Side-chain edits in an antibody Fv against a nuclear transport factor 2 family protein

The starting design was an antibody Fv with no reliably predicted position on its target, a nuclear transport factor 2 family protein from Hydrogenophaga. All structures and binding changes described here were computed by a predictive model, not measured.

Target sequence: MTPLEHARELIERFIRAVNNGDADAAQRCLTPDVQLVFPGPTRFQRVADFLALSGPRYQRVAYTYGAMELAQSHQGHTVVFAQGTVSGVFANDQAFDGVRYIDRFDIDNGLIASKEVWSDMADRMRRLGV

Starting design: VH: QITLKESGPTLVKPTQTLTLTCTFSGFSLSKYYQGVSWIRQPPGKALEWLASIFRKDKKDYNPSLKSRLTVTKDTSKNQVVLTMTNMDPVDTATYYCARGVGFTPDYWGQGTLVTVSS VL: DIQMTQSPSSLSTSVGDRVTITCRASQDFLIGLAWYQQKPGKAPKLLIYDASNLESGVASRFSGSGSGTDFTFTISSLQPEDVATYFCQQANYKHLTFGQGTKLEIK

Backbone model:
Amino acid sequence: MTPLEHARELIERFIRAVNNGDADAAQRCLTPDVQLVFPGPTRFQRVADFLALSGPRYQRVAYTYGAMELAQSHQGHTVVFAQGTVSGVFANDQAFDGVRYIDRFDIDNGLIASKEVWSDMADRMRRLGV
Amino acid sequence: QITLKESGPTLVKPTQTLTLTCTFSGFSLSKYYQGVSWIRQPPGKALEWLASIFRKDKKDYNPSLKSRLTVTKDTSKNQVVLTMTNMDPVDTATYYCARGVGFTPDYWGQGTLVTVSS
Amino acid sequence: DIQMTQSPSSLSTSVGDRVTITCRASQDFLIGLAWYQQKPGKAPKLLIYDASNLESGVASRFSGSGSGTDFTFTISSLQPEDVATYFCQQANYKHLTFGQGTKLEIK
């Protein structure tokens, strides 16, 4: 498989675990010293901490990736930019779909070393009064 | 390893209430986004979604059957119970429970055939 | 609710042939579409999730594509063990709907 195909498989395994609320499976995709960076910025090293903060927001959520682009960092690390959308139902029973996001993944030794998120979620929540 | 198994009566008379139990392992309804869905399949026909239940007792029902359906859970026993009232011969089907994660049932029980006849 | 219409309803073809099954939604949606295989007397098996993603442990001859209202499921080279009914599934946020199925047979 190509480097992008390997990275895509890793990233898809990670997001499938997050969509399932399976913090342990998601964590196994990450380096021990990973940085997960969300808008704000808010930083986590453990998926369980992210889910404990963000999970109450949703009844259901599904993150999907479409296009992924392979790149190289300033220091020569493997980087993947993944564009996608998030859809679901907020805890207050309001549905949402098509919230755009783009993630930057840094890959180290077949594991995710960092993930940084840019998304329209804050704007969508403000417009809906959520 | 995720498994689900349906249990309950296989023969029900018209007008009676059907009660089915889904017992599962390998996941928990105390976790975010995890749910159990009930889906049935009449012989030779399409699958029909009945109900789903999630953590915090959030429930969704098929609108055409909502008045006849109740779904409950016991998170500590890893069980979900479906109750369907006023059974009719057209309700003869194989009843499945499946893990409802996000919007895709990914692990299914083996199913139990419930026949409704006099 | 969204209705799912599959085409064809049945298909008979030869080992090694390419098989194409389509699923059409009554409304556009962004939540992913799934494809299942069901053999007689067995529970459905998830093959494809989110329109194009292959479930773990599923053979690479299976694939999915599409977006909006039109989705396609393909078997690149039919094998004898692929005799089954195939159906699509999507959710309108809260409600799950399934296609009526496509029965696949070998000539």
């Amino acid at each position: 498989m190509t480097p992008l195909e390997h990275a895509r498989e890793l990233i898809e395994r990670f997001i499938r675990a997050v969509n399932n609320g399976d913090a342990d499976a998601a964590q196994r995709c990450l380096t021990p010293d990973v940085q997960l960076v969300f808008p704000g910025p808010t930083r986590f090293q453990r998926v369980a901490d992210f889910l404990a903060l963000s999970g109450p927001r949703y009844q259901r959520v599904a993150y999907t990736y479409g296009a992924m682009e392979l790149a190289q960092s300033h220091q020569g690390h493997t980087v993947v930019f993944a564009q996608g959308t998030v859809s679901g139902v907020f805890a207050n029973d309001q549905a949402f779909d098509g919230v755009r996001y783009i993630d930057r993944f840094d890959i180290d030794n077949g594991l995710i070393a960092s993930k940084e998120v840019w998304s329209d979620m804050a704007d969508r929540m403000r417009r809906l009064g959520v | 390893q995720i498994t689900l198994k349906e249990s309950g009566p296989t023969l029900v008379k018209p007008t009676q209430t059907l009660t089915l139990t889904c017992t599962f392992s390998g996941f928990s309804l105390s976790k975010y986004y995890q749910g159990v869905s009930w889906i049935r399949q009449p012989p030779g026909k399409a699958l029909e979604w009945l109900a789903s239940i999630f953590r915090k007792d959030k429930k969704d029902y098929n609108p055409s059957l909502k008045s006849r359906l109740t779904v409950t859970k016991d998170t500590s026993k890893n069980q979900v119970v479906l109750t369907m009232t006023n059974m009719d011969p057209v309700d003869t089907a194989t009843y499945y429970c499946a893990r409802g994660v996000g919007f895709t049932p990914d692990y299914w029980g083996q199913g139990t055939l419930v026949t409704v006849s006099s | 609710d969204i209705q799912m219409t599959q085409s064809p309803s049945s298909l008979s073809t030869s080992v090694g042939d390419r098989v194409t099954i389509t699923c059409r939604a009554s409304q556009d949606f962004l939540i992913g579409l799934a494809w299942y295989q069901q053999k007689p007397g067995k529970a459905p098996k998830l093959l494809i999730y989110d329109a194009s993603n292959l479930e773990s442990g599923v053979a690479s001859r299976f694939s999915g594509s599409g977006s909006g209202t039109d989705f396609t499921f393909t078997i690149s080279s039919l094998q004898p063990e692929d005799v089954a009914t195939y159906f699509c599934q999507q959710a309108n946020y809260k409600h799950l709907t399934f296609g009526q199925g496509t029965k696949l047979e070998i000539k």

Binder residues are marked VH or VL and numbered sequentially along each chain. Each mutant was made from, and compared with, the best design so far, called the incumbent.

1. VH Tyr32Trp enlarged an aromatic residue in CDR-H1, whose contacts were unknown in the unsettled starting complex. Introducing it lowered the predicted affinity. The mutant could not be placed reliably either, so no contact explained the loss.

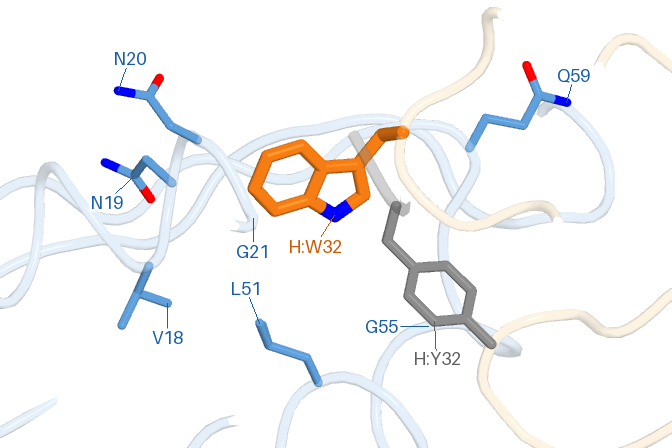
VH Tyr32Trp near target Asn19, Leu51 and Gly55, with the old side chain gray, the new one orange and target residues blue. In every panel, a dashed line is a polar contact in that particular model; the description keeps to bonds found in a majority of the models.

2. VH Tyr33Leu/VL Lys94Gln removed a ring from CDR-H1 and a positive charge from CDR-L3, neither with a known partner. There was reason to expect weaker binding from the pair. The pose remained uncertain, and the two effects could not be separated.

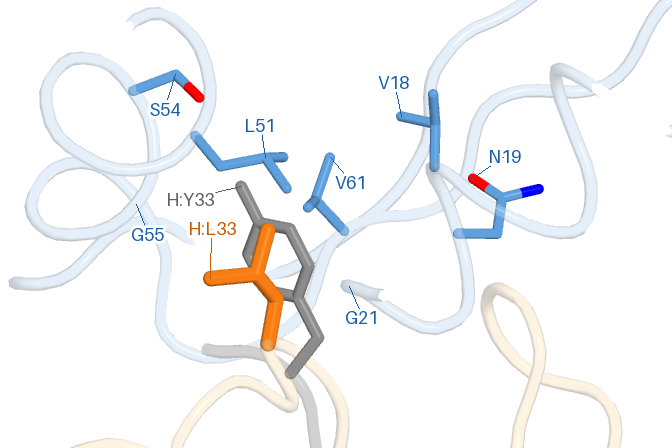
VH Tyr33Leu with target Asn19, Leu51, Gly55 and Val61.

3. VL Tyr49Leu exchanged a framework tyrosine, its contacts also undefined, for a branched aliphatic residue. The mutant's predicted affinity came out behind the incumbent's. The ring or its hydroxyl may have been useful, but no dependable structure showed how.

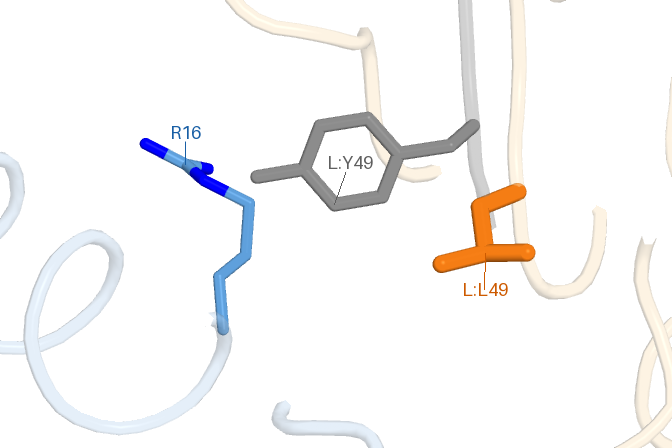
VL Tyr49Leu beside target Arg16.

4. VH Tyr32Ile/VL Tyr93Ile replaced tyrosines in CDR-H1 and CDR-L3 that had no established contacts. With both isoleucines in place, modelled binding was weaker than for the incumbent. The complex was again poorly defined, leaving the cause open.

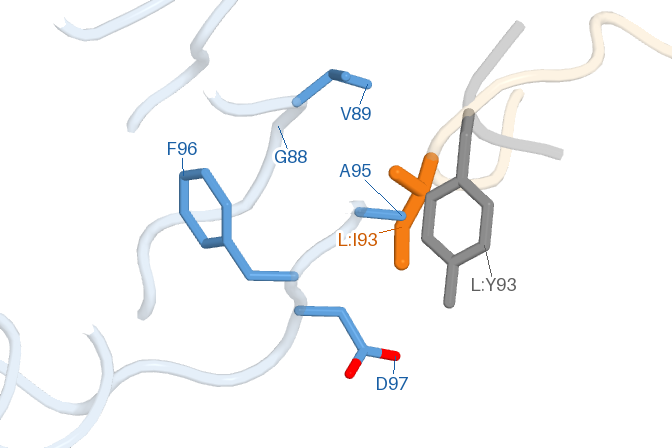
VL Tyr93Ile with target Val89, Ala95 and Asp97.

5. VL Glu55Ile made an acidic CDR-L2 residue of unknown role hydrophobic. Introducing it reduced the computed affinity, and the starting design remained the incumbent. A lost charge interaction was conceivable, though there was no trustworthy pose to support the idea.

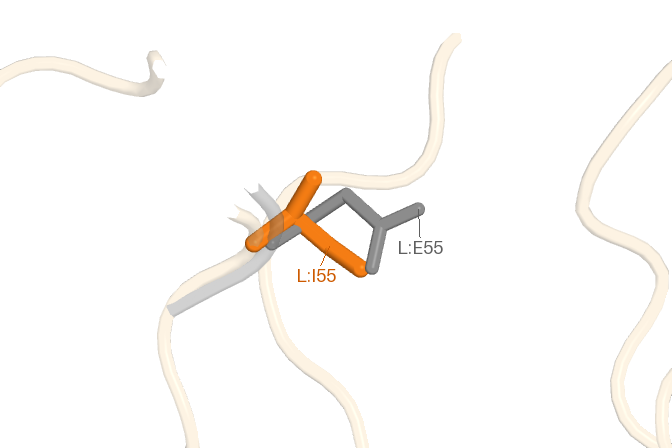
VL Glu55Ile, with the old binder laid onto the new pose and no target residue near enough to draw.

6. VH Asp106Gln replaced a CDR-H3 carboxylate, whose partners were unknown, with a longer, neutral amide. There was reason to expect stronger binding, and the mutant became the incumbent. The Fv now took a defined position, in which VH Gln106 only grazed target Arg16. So slight a contact hardly explained the gain; removing the charge may have helped indirectly, through the conformation of the loop.

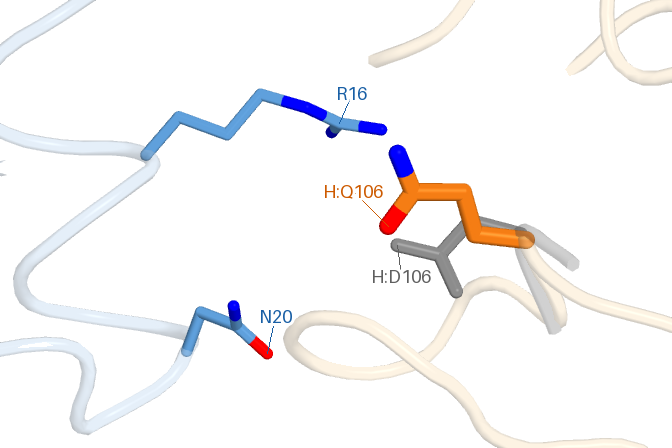
VH Asp106Gln with target Arg16 and Asn20.

7. VH Tyr32Gln removed a ring that lay against Gly55 and Pro56 in a helical stretch of the target. The mutant's predicted affinity came out far behind the incumbent's, and the defined pose was lost. Glycine and proline offer a shallow surface well suited to an aromatic face, which a flexible amide probably could not cover.

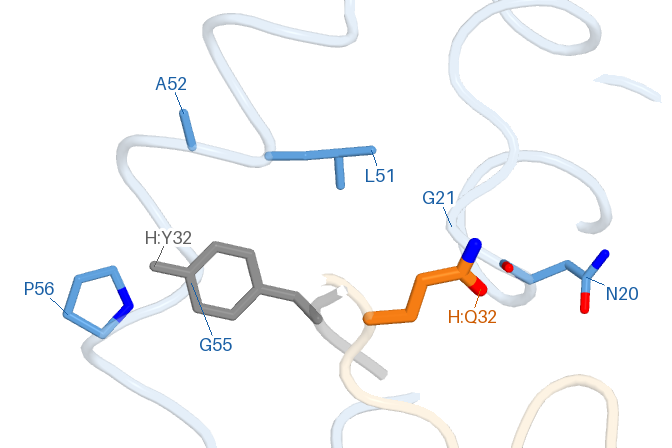
VH Tyr32Gln with target Leu51, Ala52, Gly55 and Pro56.

8. VH Tyr33Phe/VH Phe103Tyr took a hydroxyl from one ring and added one to another. The first had rested on target Leu51, Gly55, Tyr58 and Val61, and the second, in CDR-H3, on target Arg60, Ala62, Ser87 and Gly88. With these edits in place, predicted binding was much weaker than for the incumbent. No reliable pose survived, suggesting that at least one site was sensitive to a single hydroxyl.

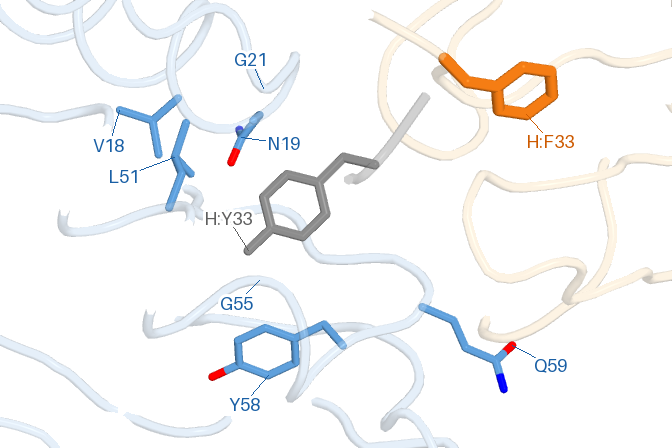
VH Tyr33Phe, laid onto the earlier design's pose, with target Leu51, Gly55 and Tyr58.

9. VH Gln106Tyr put an aromatic ring where glutamine had brushed target Arg16. Introducing it sharply lowered the predicted affinity and left the Fv without a settled position. Since glutamine had outperformed both aspartate and tyrosine, the site seemed to prefer a neutral, flexible side chain of moderate bulk.

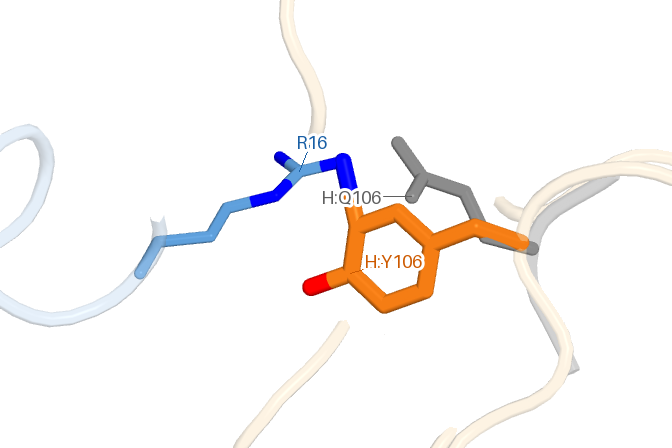
VH Gln106Tyr beside target Arg16.

10. VL Tyr93Arg replaced a CDR-L3 tyrosine that lay against target Ala95 and Asp97, hydrogen-bonded to the latter and made a backbone hydrogen bond to target Arg60. There was reason to expect that the edit strengthened binding, and it was carried forward. The arginine kept only the contact with target Ala95, while VH Phe103 gained one with target Val89. A positive charge may have suited the neighborhood of target Asp93 and Asp97, although the arginine formed no salt bridge in this structure.

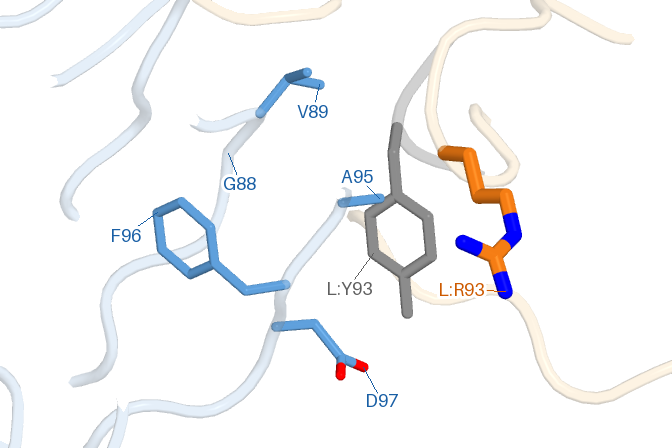
VL Tyr93Arg with target Val89, Ala95 and Asp97.

11. VH Gly102Gln/VL Phe29Val added a side chain in CDR-H3 and trimmed one in CDR-L1. The glycine had skimmed target Asn19, Arg60, Val61 and Ala62, whereas the phenylalanine had no consistent target contact. The mutant's predicted affinity came out far ahead of the incumbent's, and both edits were kept. VH Gln102 hydrogen-bonded to the backbone of target Asn19 and Val61 and leaned on target Arg60. VH Tyr32 gained target Ala52, VH Tyr33 traded target Gly55 and Val61 for Asn19 and Asn20, and VH Phe54 left target Arg60. An amide bridging helix and strand was a plausible source of the gain, but neither edit was tested alone.

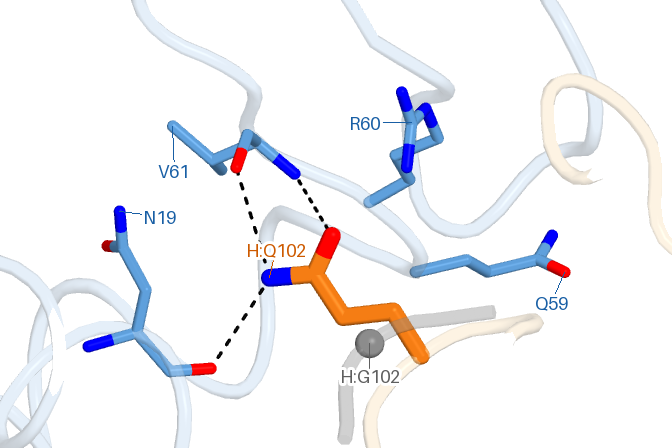
VH Gly102Gln with target Asn19, Arg60 and Val61, the old binder laid onto the new pose.

12. VL Ile31Tyr/VL Tyr49Trp enlarged a CDR-L1 residue touching target Ala62 and a framework residue touching target Arg16. With both in place, computed binding was far weaker than for the incumbent. The Fv could no longer be placed with confidence, perhaps because one or both larger rings crowded the interface.

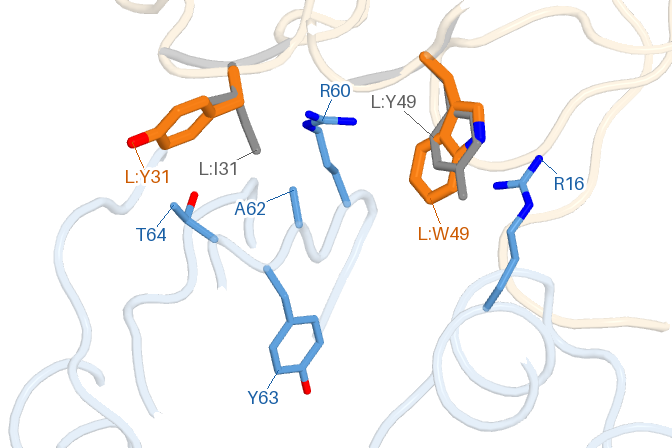
VL Ile31Tyr/VL Tyr49Trp, laid onto the earlier design's pose, with target Arg16, Arg60 and Ala62.

13. VH Tyr32Asn/VL Lys94Ser shortened two side chains. The tyrosine had covered target Leu51, Ala52, Gly55 and Pro56, and the lysine had formed a salt bridge with target Asp93. Introducing the pair greatly lowered the predicted affinity. No dependable pose remained, and the loss of aromatic packing, of the charge pair or of both could have been responsible.

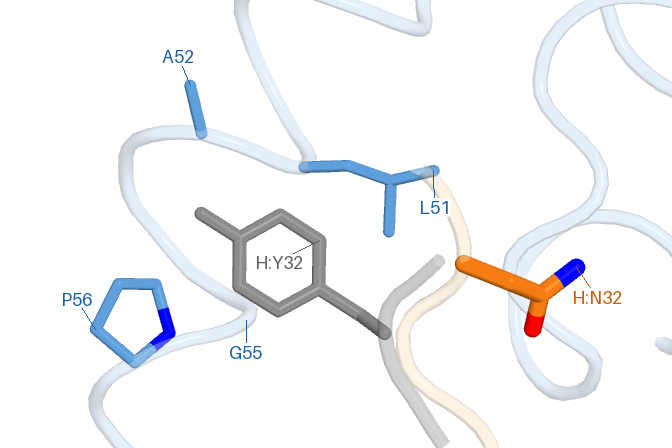
VH Tyr32Asn, laid onto the earlier design's pose, with target Leu51, Ala52, Gly55 and Pro56.

14. VH Phe54Gln/VL Asn92Leu changed a CDR-H2 ring with no persistent target contact and a CDR-L3 amide that only just reached target Arg60 and Val89. There was reason to expect tighter binding, and this mutant became the incumbent. VL Leu92 settled against target Gly88 and Val89, a nonpolar strand surface that probably suited leucine better. VH Lys31 gained a salt bridge with target Asp22, VH Gln102 gained a backbone hydrogen bond to target Arg60, and VH Tyr33 exchanged target Tyr58 for Val61. VH Lys58 lost its hold on target Gln59. The benefit could not be assigned to either edit alone.

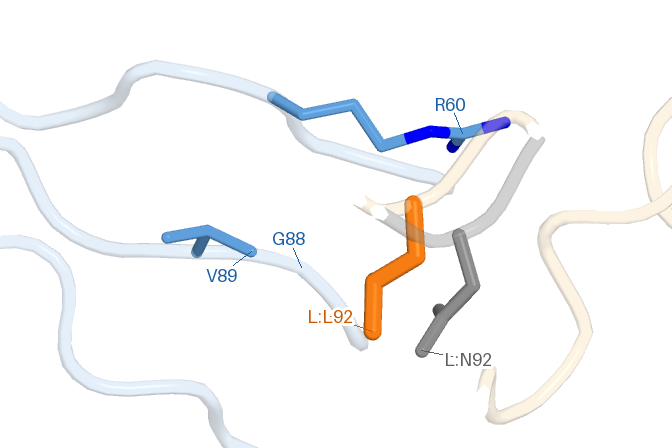
VL Asn92Leu with target Arg60, Gly88 and Val89.

15. VL Gly32Glu placed a carboxylate at a CDR-L1 position in marginal contact with target Arg60. Set against the incumbent, the mutant's predicted affinity came out far behind. The glutamate did pack against that arginine and form a salt bridge, but VH Tyr33 lost target Asn19 and Asn20, and VH Gln102 lost its packing against target Val61. Making room for the side chain apparently cost more than the charge pair returned.

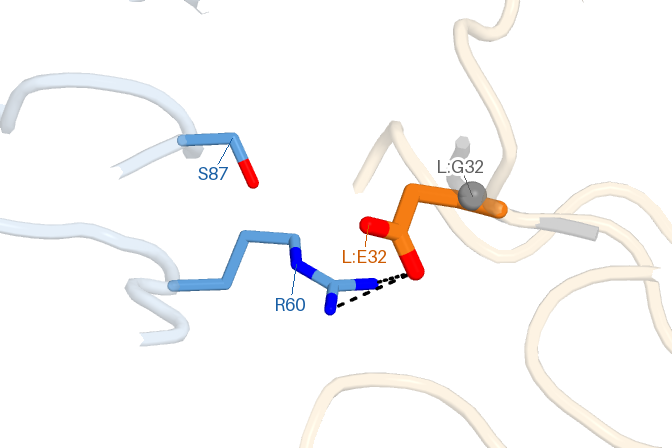
VL Gly32Glu with target Arg60 and Ser87.

16. VH Gln102Asn/VH Phe103His altered neighboring CDR-H3 residues. The glutamine had hydrogen-bonded to target Asn19, Arg60 and Val61, and the phenylalanine had lain on target Gln59 and Arg60. With the pair in place, modelled binding was weaker than for the incumbent. Asparagine still touched target Arg60 but kept only the hydrogen bond to Val61, and histidine scarcely met the ring's former partners. VH Tyr33 gained target Gly21 and Gly55, while VL Leu92 lost target Gly88 and VL Arg93 lost target Val89. Shorter reach and poorer ring packing may both have contributed.

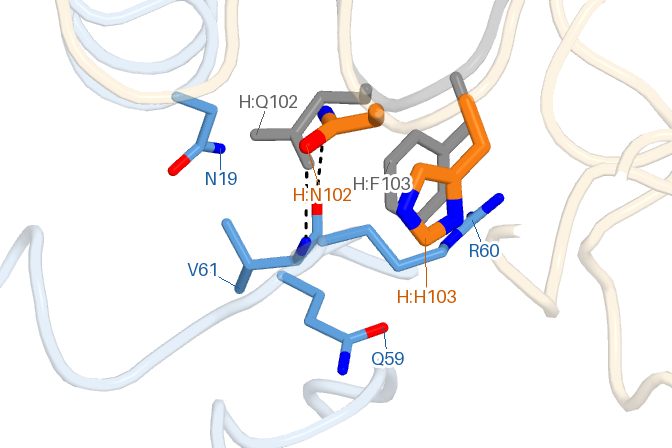
VH Gln102Asn/VH Phe103His with target Asn19, Gln59, Arg60 and Val61.

17. VH Tyr32Leu/VL Gly32Val replaced the ring covering target Leu51, Ala52, Gly55 and Pro56, along with the glycine grazing target Arg60. Introducing these edits lowered the predicted affinity by a wide margin. Leucine found no lasting contact, while valine pressed against target Arg60. VH Gln102 and VH Thr104 gained hydrogen bonds to that arginine and VL Leu30 reached target Gly88, but VH Lys31 lost its salt bridge and VH Tyr33 left target Asn19 and Asn20. CDR-H1 seemed to have loosened, which either edit could have caused.

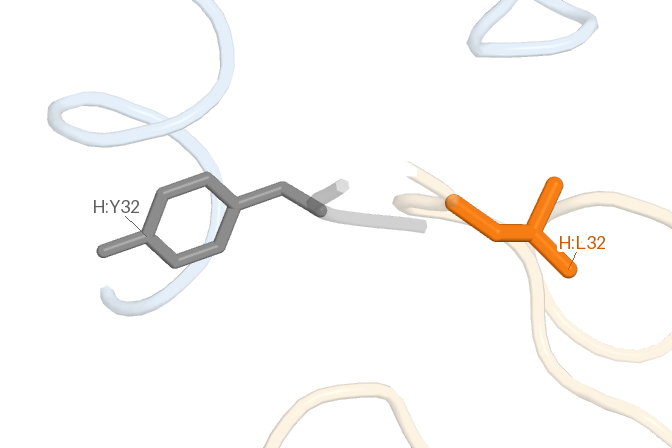
VH Tyr32Leu, with the old binder laid onto the new pose and no target residue near enough to draw.

The best design overall was mutant 14, predicted to bind far better than the start and to form a well-defined interface. It carried VH Phe54Gln/VH Gly102Gln/VH Asp106Gln and VL Phe29Val/VL Asn92Leu/VL Tyr93Arg.

Final design: VH: QITLKESGPTLVKPTQTLTLTCTFSGFSLSKYYQGVSWIRQPPGKALEWLASIQRKDKKDYNPSLKSRLTVTKDTSKNQVVLTMTNMDPVDTATYYCARGVQFTPQYWGQGTLVTVSS VL: DIQMTQSPSSLSTSVGDRVTITCRASQDVLIGLAWYQQKPGKAPKLLIYDASNLESGVASRFSGSGSGTDFTFTISSLQPEDVATYFCQQALRKHLTFGQGTKLEIK

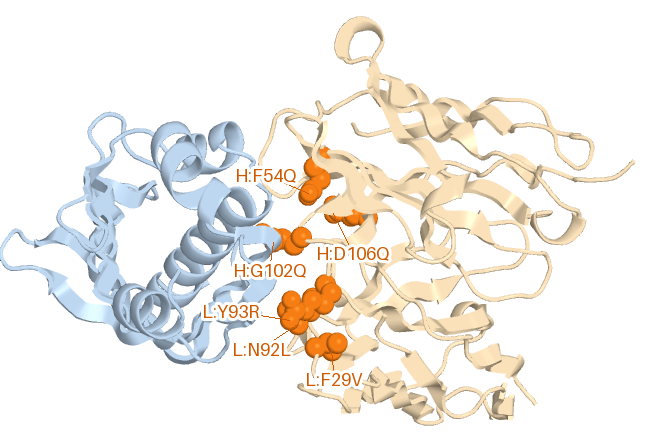
The whole final complex, with the target pale blue, the binder pale orange and side chains that differ from the start as orange spheres.

The predictions favored an interface centered on target Arg60 and Val61. Glutamine at VH 102 was long enough to link the backbone of this strand to that of target Asn19, and phenylalanine at VH 103 covered target Gln59 and Arg60. The same arginine formed a salt bridge with VL Asp50 and a backbone hydrogen bond with VL Ala91. Glutamine was also preferred at VH 106, despite little direct contact.

Around this center, the predictions favored tyrosine at VH 32 over the helical surface from target Leu51 to Pro56, and tyrosine at VH 33 against target Asn19, Asn20 and Val61. Leucine at VL 92 supplied nonpolar packing against target Gly88 and Val89. Complementary charges completed the site: VH Lys31 with target Asp22, VL Arg93 with target Asp93, and VL Glu55 with target Arg16, which VL Tyr49 also held.

Single edits argued against tryptophan or glutamine at VH 32, aspartate or tyrosine at VH 106, leucine at VL 49 and isoleucine at VL 55. The preferences at VH 33, VH 102, VH 103 and VL 92 rested on paired edits and were less certain. VL 32 was best left as glycine, since even a side chain that made a new salt bridge there came with lost contacts elsewhere and much weaker predicted binding.